# Substitutions in a minibinder against the histidine utilization repressor

The target, the histidine utilization repressor from Pseudomonadota: MNQEIVPHYQRVKRMIADRIKAGTWNPGDRISSEAELVKALGVSRMTINRALRELTIEGSLTRVQGVGTFVAMAKPQAALFEVRNIAEEISERGHQHRAEILTLKAEPAPDEIAATFGLKPGARVFHSVLLHRENELPVQLEDRYVDPRHAADYLDQDFTRQTPYVYLTAIAPISEAEHIIEAVLPGASERKLLKIDAHEPCLQLTRRTWSAGKPVSHVRLIYPGSRYRLSGRIAPK

The starting 77-residue minibinder: MPPPRLRIIFHQAFKRINGKLYLFNKLTIILTLPDGIYEATIRQRERLNEDDIDRFRFRFRFRFRGRLRFRRIRRFR

Structure prediction before any mutation:
């Protein structure tokens, strides 16, 4: 019986893959650092680095510079015909959600936003930018404009404790919504915040919401394509 | 900037007609191809009971039946 000659880095790849299959490491988990793997497995750092790089290329791992190496998410599945609050999606997967508030202020509206809300150019609107993390991994950037006339207390809310969507739907029940889904390449700010490179495609979901026939919110949701998918099923009936 | 090659648009509105609650859904798919821009649209209406309204307000559910029939809405040369 012939045994295939297996380079050291391939043995390391197999050992890591086996731990993932055994459930020692689950999707979204941070794995051991390179240094820890060198110590635990008794192989060179170059061998570990090659194994991790190849597993990343193959889609089994995700490396996030400055954060760590993670078992690739089974891309979290939001039903294409169901768009949910990101905090709920993350919590239902048994993972920790954390929101970081990057912006929360009143400012002059960009022309497109003013037009969308039926306001004069430069009218003041509320602007929030949140970064949503799943087990500390950035998974969604939320860039939202809100009409102050319909959510006067928006700036007083603690959006680390509930998302803007939950707050807004409670005070201004939705009568109409529009979702636009596009593939985009990330801009420089988005790349830094989401810890992705310029070549990673993102899903962009733009949502406009109305309450009692009046526009209330315009949000842009940006998801790294390697960390999220929208899916659904259309069944004949 | 190049135009998107694919855009998917979901539109949803809750309306009360003669005391009955309805959910109006519209799916539009827009494709940009070398010879033009193509569009397919599906519209449907769903009767809701009052218990459904909170469920739909916290989740956007879009249920569609039918076939996508694309037509060219703009010609390129």
């Amino acid at each position: 019986m012939n045994q295939e000659i297996v380079p050291h880095y391939q043995r390391v790849k197999r050992m890591i893959a086996d731990r993932i299959k055994a459930g020692t490491w689950n999707p979204g988990d941070r794995i051991s650092s390179e240094a820890e793997l060198v110590k635990a497995l008794g192989v060179s750092r170059m061998t570990i680095n090659r194994a991790l790089r190849e597993l990343t290329i193959e889609g089994s791992l995700t490396r996030v510079q400055g954060v760590g190496t993670f078992v690739a998410m089974a891309k979290p599945q939001a039903a294409l015909f169901e768009v949910r609050n990101i905090a709920e999606e993350i919590s239902e997967r048994g993972h920790q959600h954390r929101a970081e508030i990057l912006t929360l202020k009143a400012e002059p509206a960009p022309d497109e936003i003013a037009a969308t809300f039926g306001l004069k150019p430069g009218a003041r609107v509320f602007h929030s930018v949140l970064l949503h993390r799943e087990n500390e991994l950035p998974v969604q950037l939320e860039d939202r404009y809100v009409d102050p006339r319909h959510a006067a207390d928006y700036l007083d809310q603690d959006f680390t404790r509930q998302t803007p969507y939950v707050y807004l739907t409670a005070i201004a029940p939705i009568s109409e919504a529009e979702h636009i889904i596009e593939a985009v390449l990330p801009g420089a700010s988005e790349r830094k915040l989401l810890k992705i490179d310029a070549h990673e495609p993102c899903l962009q979901l733009t949502r406009r919401t109305w309450s009692a026939g009046k526009p209330v919110s315009h949000v842009r949701l940006i998801y790294p394509g390697s960390r999220y998918r929208l899916s659904g099923r259309i069944a004949p009936k | 900037m190049p135009p998107p090659r694919l855009r998917i648009i979901f539109h949803q509105a809750f309306k009360r007609i003669n005391g009955k609650l309805y959910l109006f859904n519209k799916l539009t798919i827009i494709l940009t191809l070398p010879d033009g821009i193509y569009e397919a649209t599906i519209r449907q209406r769903e009767r809701l009971n009052e218990d459904d309204i909170d469920r739909f307000r916290f989740r956007f559910r879009f249920r569609f039946r039918g076939r996508l029939r694309f037509r060219r809405i703009r010609r390129f040369r």

The binder's first strand paired with the target strand running from Ser175 to Ile181, alongside the target's acidic Glu176, Glu178 and Glu182. A binder loop followed a second target segment, Phe81 to Arg84. Below, residues numbered above 77 are the target's and all others are the binder's.

All structures and binding outcomes here were computed, not measured. Each candidate was built from and compared with the incumbent, the best design up to that point.

## Arg59Gln + Phe60Leu

In the binder loop, Arg59 formed salt bridges with target Glu82 and Glu92, while Phe60 lay among Val83, Tyr165, Ile174 and their neighbors. In simulations of the complex, the variant was predicted to bind less favorably than the incumbent. Gln59 only grazed the target, and Leu60 lost the backbone hydrogen bond and packing with Val83. Either loss could have been responsible.

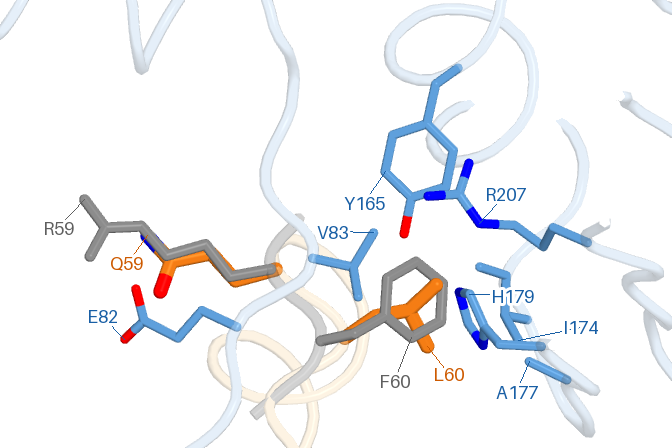
Arg59Gln + Phe60Leu near target Glu82, Val83, Tyr165 and Ile174, with old side chains gray, new ones orange and target residues blue. Here and below, any dashes link polar atoms that lie close in one sampled model; the text follows the consensus of the predictions, so the two can differ.

## Gln12Phe + Ile42Leu

Binder Gln12 offered only backbone pairing with target Ala177, and Ile42, on the third strand, had no lasting contact. According to the prediction, the pair made the binder better at holding the target, and both were kept. Phe12 retained the pairing and settled against Ile174, Ala177 and His179, while Leu42 reached Ile234. Both plausibly buried more nonpolar surface.

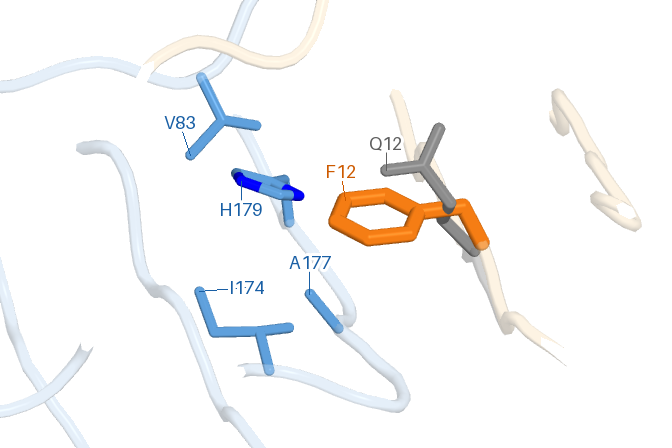
Gln12Phe with target Val83, Ile174, Ala177 and His179.

## Leu6Gln + His11Asn + Phe58Leu

Binder Leu6 brushed target Ile181 and Glu182, His11 hydrogen-bonded to Glu176, and Phe58 rested on the helical Val166, Thr169 and Ala170. With these substitutions, the complex was expected to be far less stable. The variant could not be placed reliably, leaving no contacts to explain the drop.

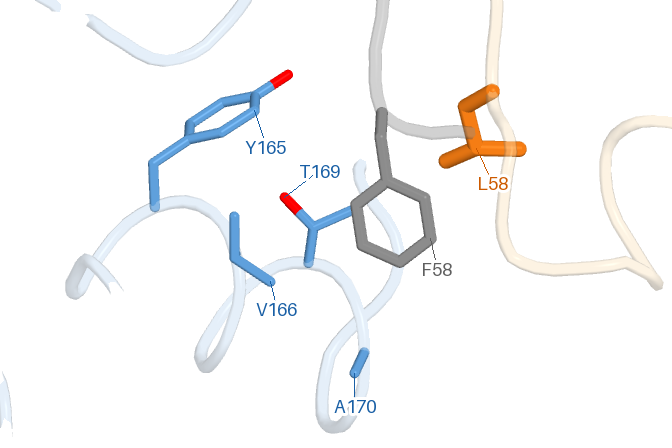
Phe58Leu, overlaid on the earlier design's pose, with target Val166, Thr169 and Ala170.

## Phe10Trp

Phe10, in the binder's first strand, touched target Phe81 and paired with the backbone of His179. The tryptophan variant was predicted to bind more favorably and became the incumbent. Trp10 kept those contacts and extended to Glu82 and Val83, suggesting that the larger ring better spanned the two target segments.

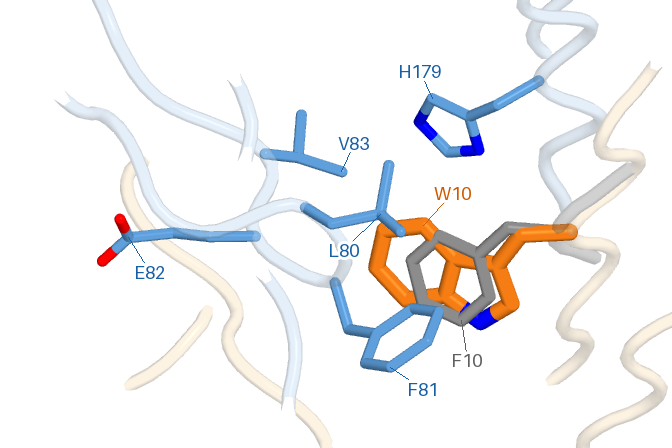
Phe10Trp with target Phe81, Glu82, Val83 and His179.

## His11Tyr

Binder His11 lay against target Glu176 and Glu178, hydrogen-bonding to the former. Tyrosine was predicted to leave the binder no better or worse at holding the target, so histidine stayed. Tyr11 reproduced the same contacts, one polar ring apparently standing in for another.

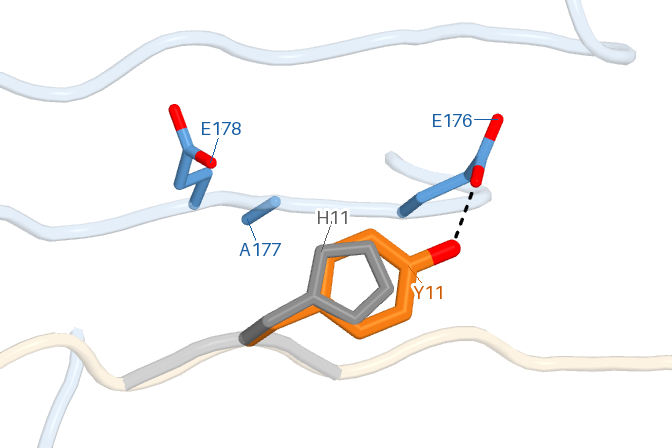
His11Tyr with target Glu176, Ala177 and Glu178.

## Phe12Gln

Binder Phe12 now contacted target Val83, Ile174, Ala177 and His179. With glutamine restored, the modelled complex was less stable. Gln12 retained only the backbone pairing with Ala177. Because Leu42 remained, this reversion isolated the ring's contribution, most likely its covering of a largely nonpolar patch.

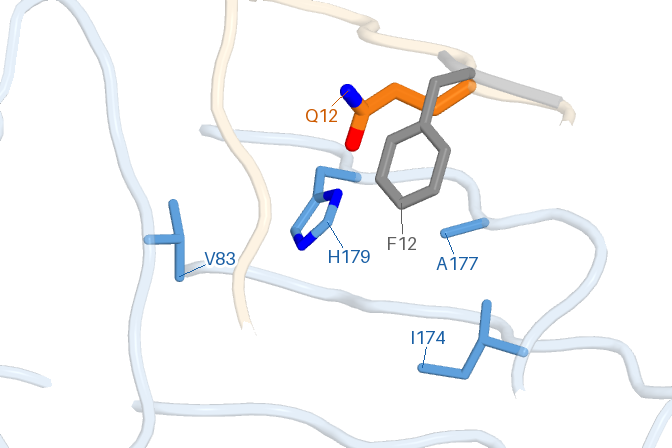
Phe12Gln with target Val83, Ile174, Ala177 and His179.

## Ile9Phe + Phe58Tyr

Binder Ile9 leaned on target Ile180, while Phe58 touched Thr169 and Ala170 and hydrogen-bonded through its backbone to Tyr165. The variant's computed binding was less favorable than the incumbent's. Phe9 found no new partner, and Tyr58 traded Ala170 and the hydrogen bond for Val166. The extra bulk may have fitted poorly at either position.

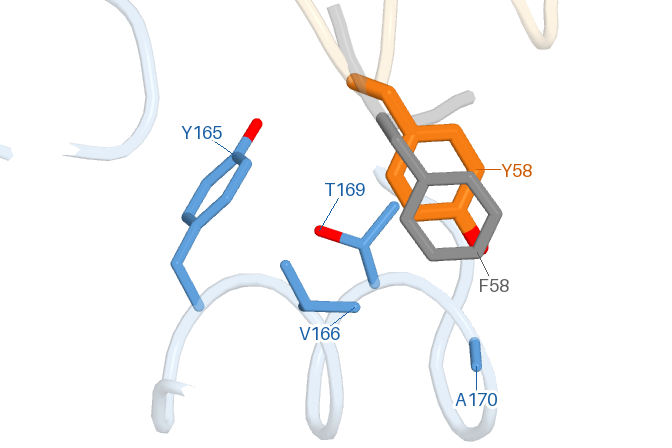
Phe58Tyr with target Tyr165, Val166, Thr169 and Ala170.

## Phe12His + Arg61His

Binder Phe12 covered the patch around target Val83 and Ile174, and Arg61 lay against Glu82. The prediction made this binder far worse at holding the target. His12 hydrogen-bonded to His179 but lost Val83 and Ile174, while His61 touched Leu80 and Glu82. A polar bond probably could not replace the nonpolar packing, although His61 may have contributed.

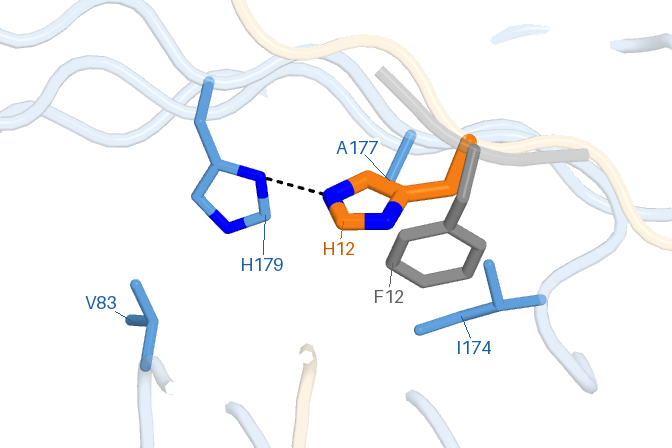
Phe12His with target Val83, Ile174, Ala177 and His179.

## Ile8Met + Phe14His

At opposite ends of the paired stretch, binder Ile8 touched target Leu80 and Phe14 touched Ser175. With both replaced, the computed complex was less stable. Met8 added packing with Phe81 and Ile181, and His14 added a hydrogen bond to the Ile174 backbone, so the contacts did not explain the decline.

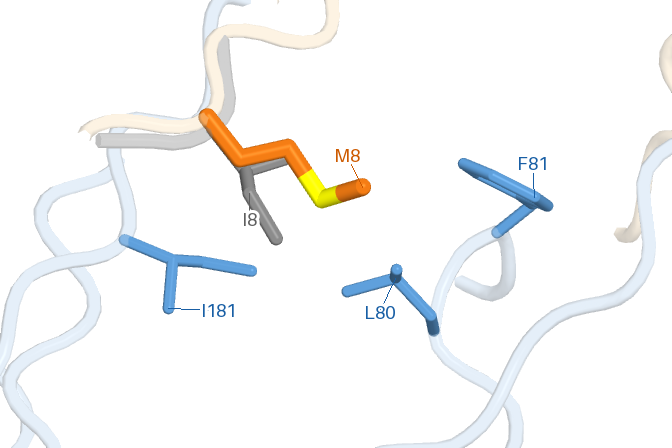
Ile8Met with target Leu80, Phe81 and Ile181.

## Phe14Met

Binder Phe14 both rested against target Ser175 and paired with its backbone. In simulations, the methionine variant was predicted to bind about as favorably as the incumbent, and it was not kept. Met14 preserved only the pairing, which suggested that the ring contributed little.

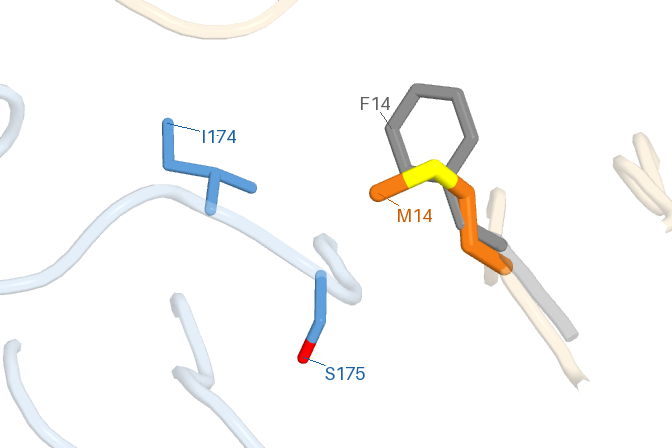
Phe14Met with target Ile174 and Ser175.

## Trp10Tyr + Phe64Met + Gly66Ile

Binder Trp10 spanned target Phe81 to Val83, Phe64 touched Phe81 and Ile234, and both Phe64 and Gly66 made backbone hydrogen bonds with Ala235. According to the prediction, the binder became far worse at holding the target. Tyr10 lost Glu82 and Val83, Met64 paired with Ala78 instead, and Ile66 made no persistent contact. The smaller ring and the loop's detachment from the target's C-terminal tail were both plausible causes.

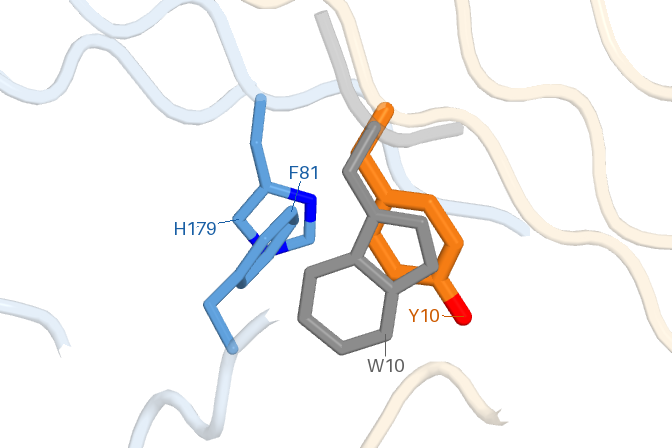
Trp10Tyr, with the old binder overlaid on the new pose, beside target Phe81 and His179.

## His11Arg + Lys15Arg + Arg61Lys

Binder His11 faced target Glu176 and Glu178, Lys15 had no regular partner, and Arg61 touched Glu82. With these substitutions, the complex was expected to be more stable, and all three were carried forward. Arg11 formed salt bridges with Glu176 and Glu178, despite the nearby target Arg208, while contacts at 15 and 61 were unchanged. Charge pairing was the likeliest explanation, though it was not isolated.

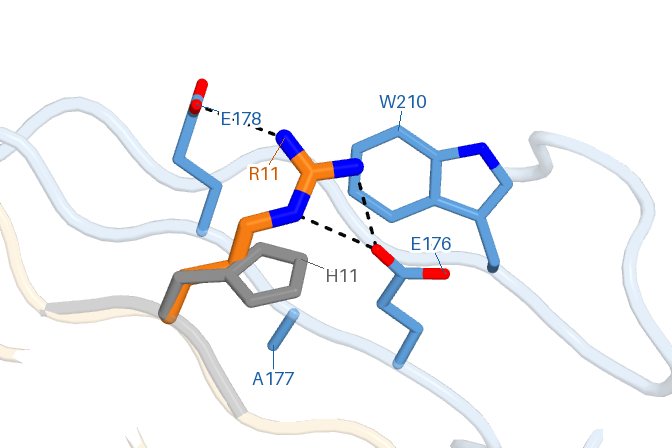
His11Arg with target Glu176, Glu178 and Trp210.

## Met1Gly + Lys26Arg + Lys61Arg

Binder Met1 and Lys26 had no sustained target contact, and Lys61 lay against target Glu82. The variant's modelled binding was about as favorable as that of the incumbent, which stayed. Arg61 additionally reached Ala79, while Gly1 and Arg26 remained uninvolved. Position 61 seemed to accept either basic residue.

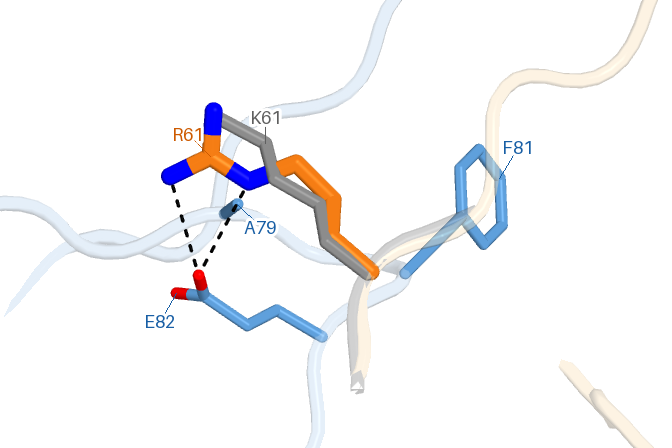
Lys61Arg with target Ala79, Phe81 and Glu82.

## Trp10Phe + Arg15Lys + Phe56Arg

Binder Trp10 contacted target Phe81 to Val83 and His179, whereas Arg15 and the helical Phe56 had no consistent partners. The binder was predicted to become far worse at holding the target. Phe10 lost Glu82 and Val83, consistent with tryptophan's earlier advantage, but Arg56 might also have disturbed the binder's own helix.

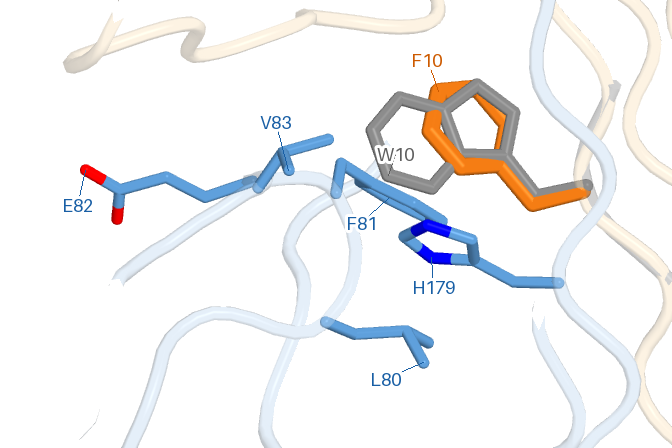
Trp10Phe with target Phe81, Glu82, Val83 and His179.

## Leu6Tyr + Arg11Gln + Lys61Gln

Binder Leu6 skimmed the target strand, Arg11 paired with Glu176 and Glu178, and Lys61 touched Glu82. With all three replaced, the modelled complex was far less stable. Gln11 hydrogen-bonded to Glu178 without salt bridges, and neither Tyr6 nor Gln61 held a contact. Removing positive charge opposite an acidic surface probably mattered.

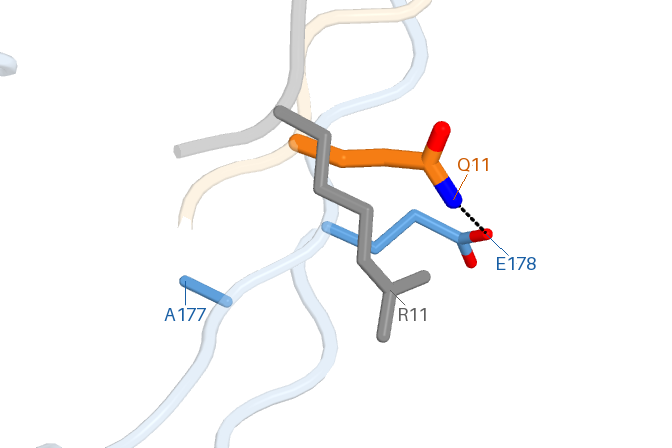
Arg11Gln, with the old binder overlaid on the new pose, beside target Ala177 and Glu178.

## Ile8Leu + Arg11Ala

Binder Ile8 touched target Leu80 and paired with Ile181, while Arg11 bridged Glu176 and Glu178. In simulations, the variant was predicted to bind less favorably than the incumbent. Leu8 preserved the isoleucine's contacts, but Ala11 merely touched Glu178, making the missing salt bridges the more likely cause.

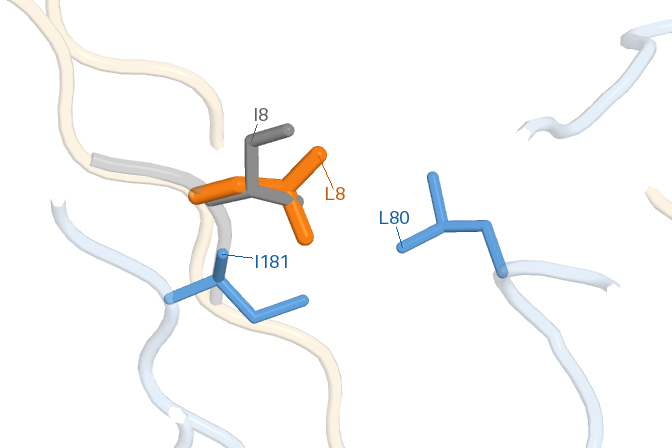
Ile8Leu with target Leu80 and Ile181.

## Phe60Tyr

By now, binder Phe60's only steady contact was backbone pairing with target Val83. The prediction left the tyrosine variant no better or worse at holding the target, and it was not adopted. Tyr60 nestled against Val83 and Ile174 and hydrogen-bonded to the latter's backbone. Binder Arg57 meanwhile lost Thr169 and Ala170, perhaps cancelling the gain.

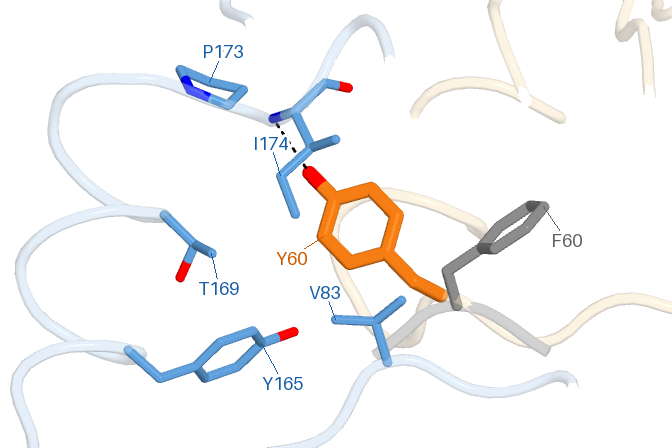
Phe60Tyr with target Val83, Tyr165 and Ile174.

## Arg11Glu + Arg57Tyr + Phe60Leu

Binder Arg11 engaged target Glu176 and Glu178, Arg57 hydrogen-bonded to the backbone of Thr169 and Ala170, and Phe60 paired with Val83. With these substitutions, the complex was expected to be far less stable. Glu11 put a negative charge beside Glu178, Tyr57 scarcely reached the target helix, and binder Phe58 lost its contacts there, although Leu60 retained Val83. Repulsion and the lost helix contacts may both have contributed.

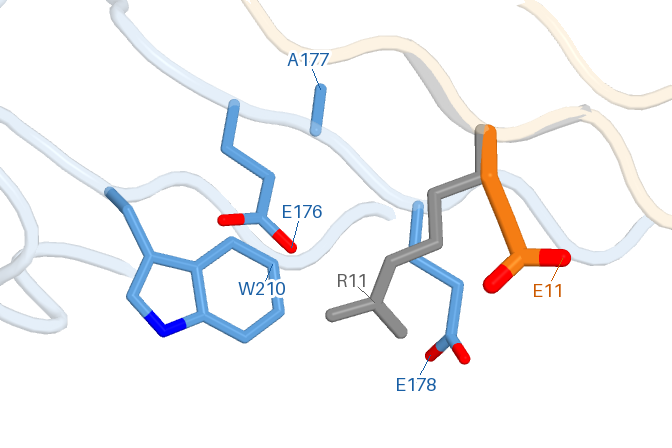
Arg11Glu with target Glu176, Glu178 and Trp210.

## The final design and what the target wants

The best design carried Phe10Trp + His11Arg + Gln12Phe + Lys15Arg + Ile42Leu + Arg61Lys. It was predicted to bind far better than the start, with a confidently modelled interface.

Its sequence: MPPPRLRIIWRFAFRRINGKLYLFNKLTIILTLPDGIYEATLRQRERLNEDDIDRFRFRFKFRFRGRLRFRRIRRFR

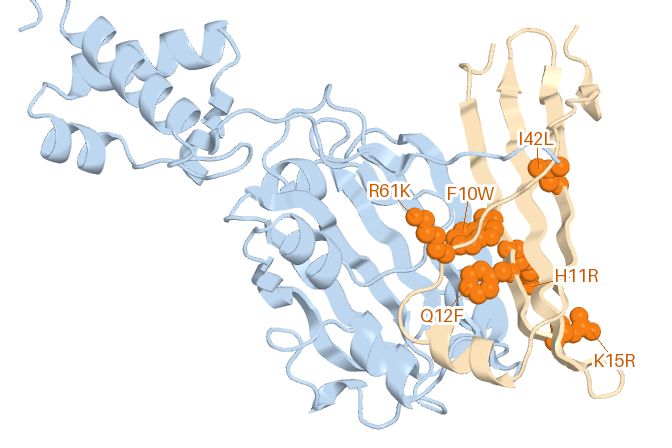
The whole final complex, with the target pale blue, the binder pale orange and side chains that differ from the start as orange spheres.

The predictions favored a binder strand paired with target Ser175 to Ile181, with positions 10 to 12 at its heart. Single substitutions supported tryptophan at 10, reaching across to Phe81 through Val83, and phenylalanine at 12, covering the patch around Ile174. Arginine at 11, facing Glu176 and Glu178, was favored too, though only on evidence from combined substitutions.

Around that strand, the favored designs kept binder Arg57 and Phe58 against the target helix, basic residues at 59 and 61 near Glu82, and Leu42, Phe64 and Gly66 along the target's tail. Methionine at 14 and tyrosine at 60 were tolerated. The predictions argued against smaller rings at 10, polar residues at 12, and removing positive charge opposite the glutamates. Additional contacts alone did not guarantee better predicted binding.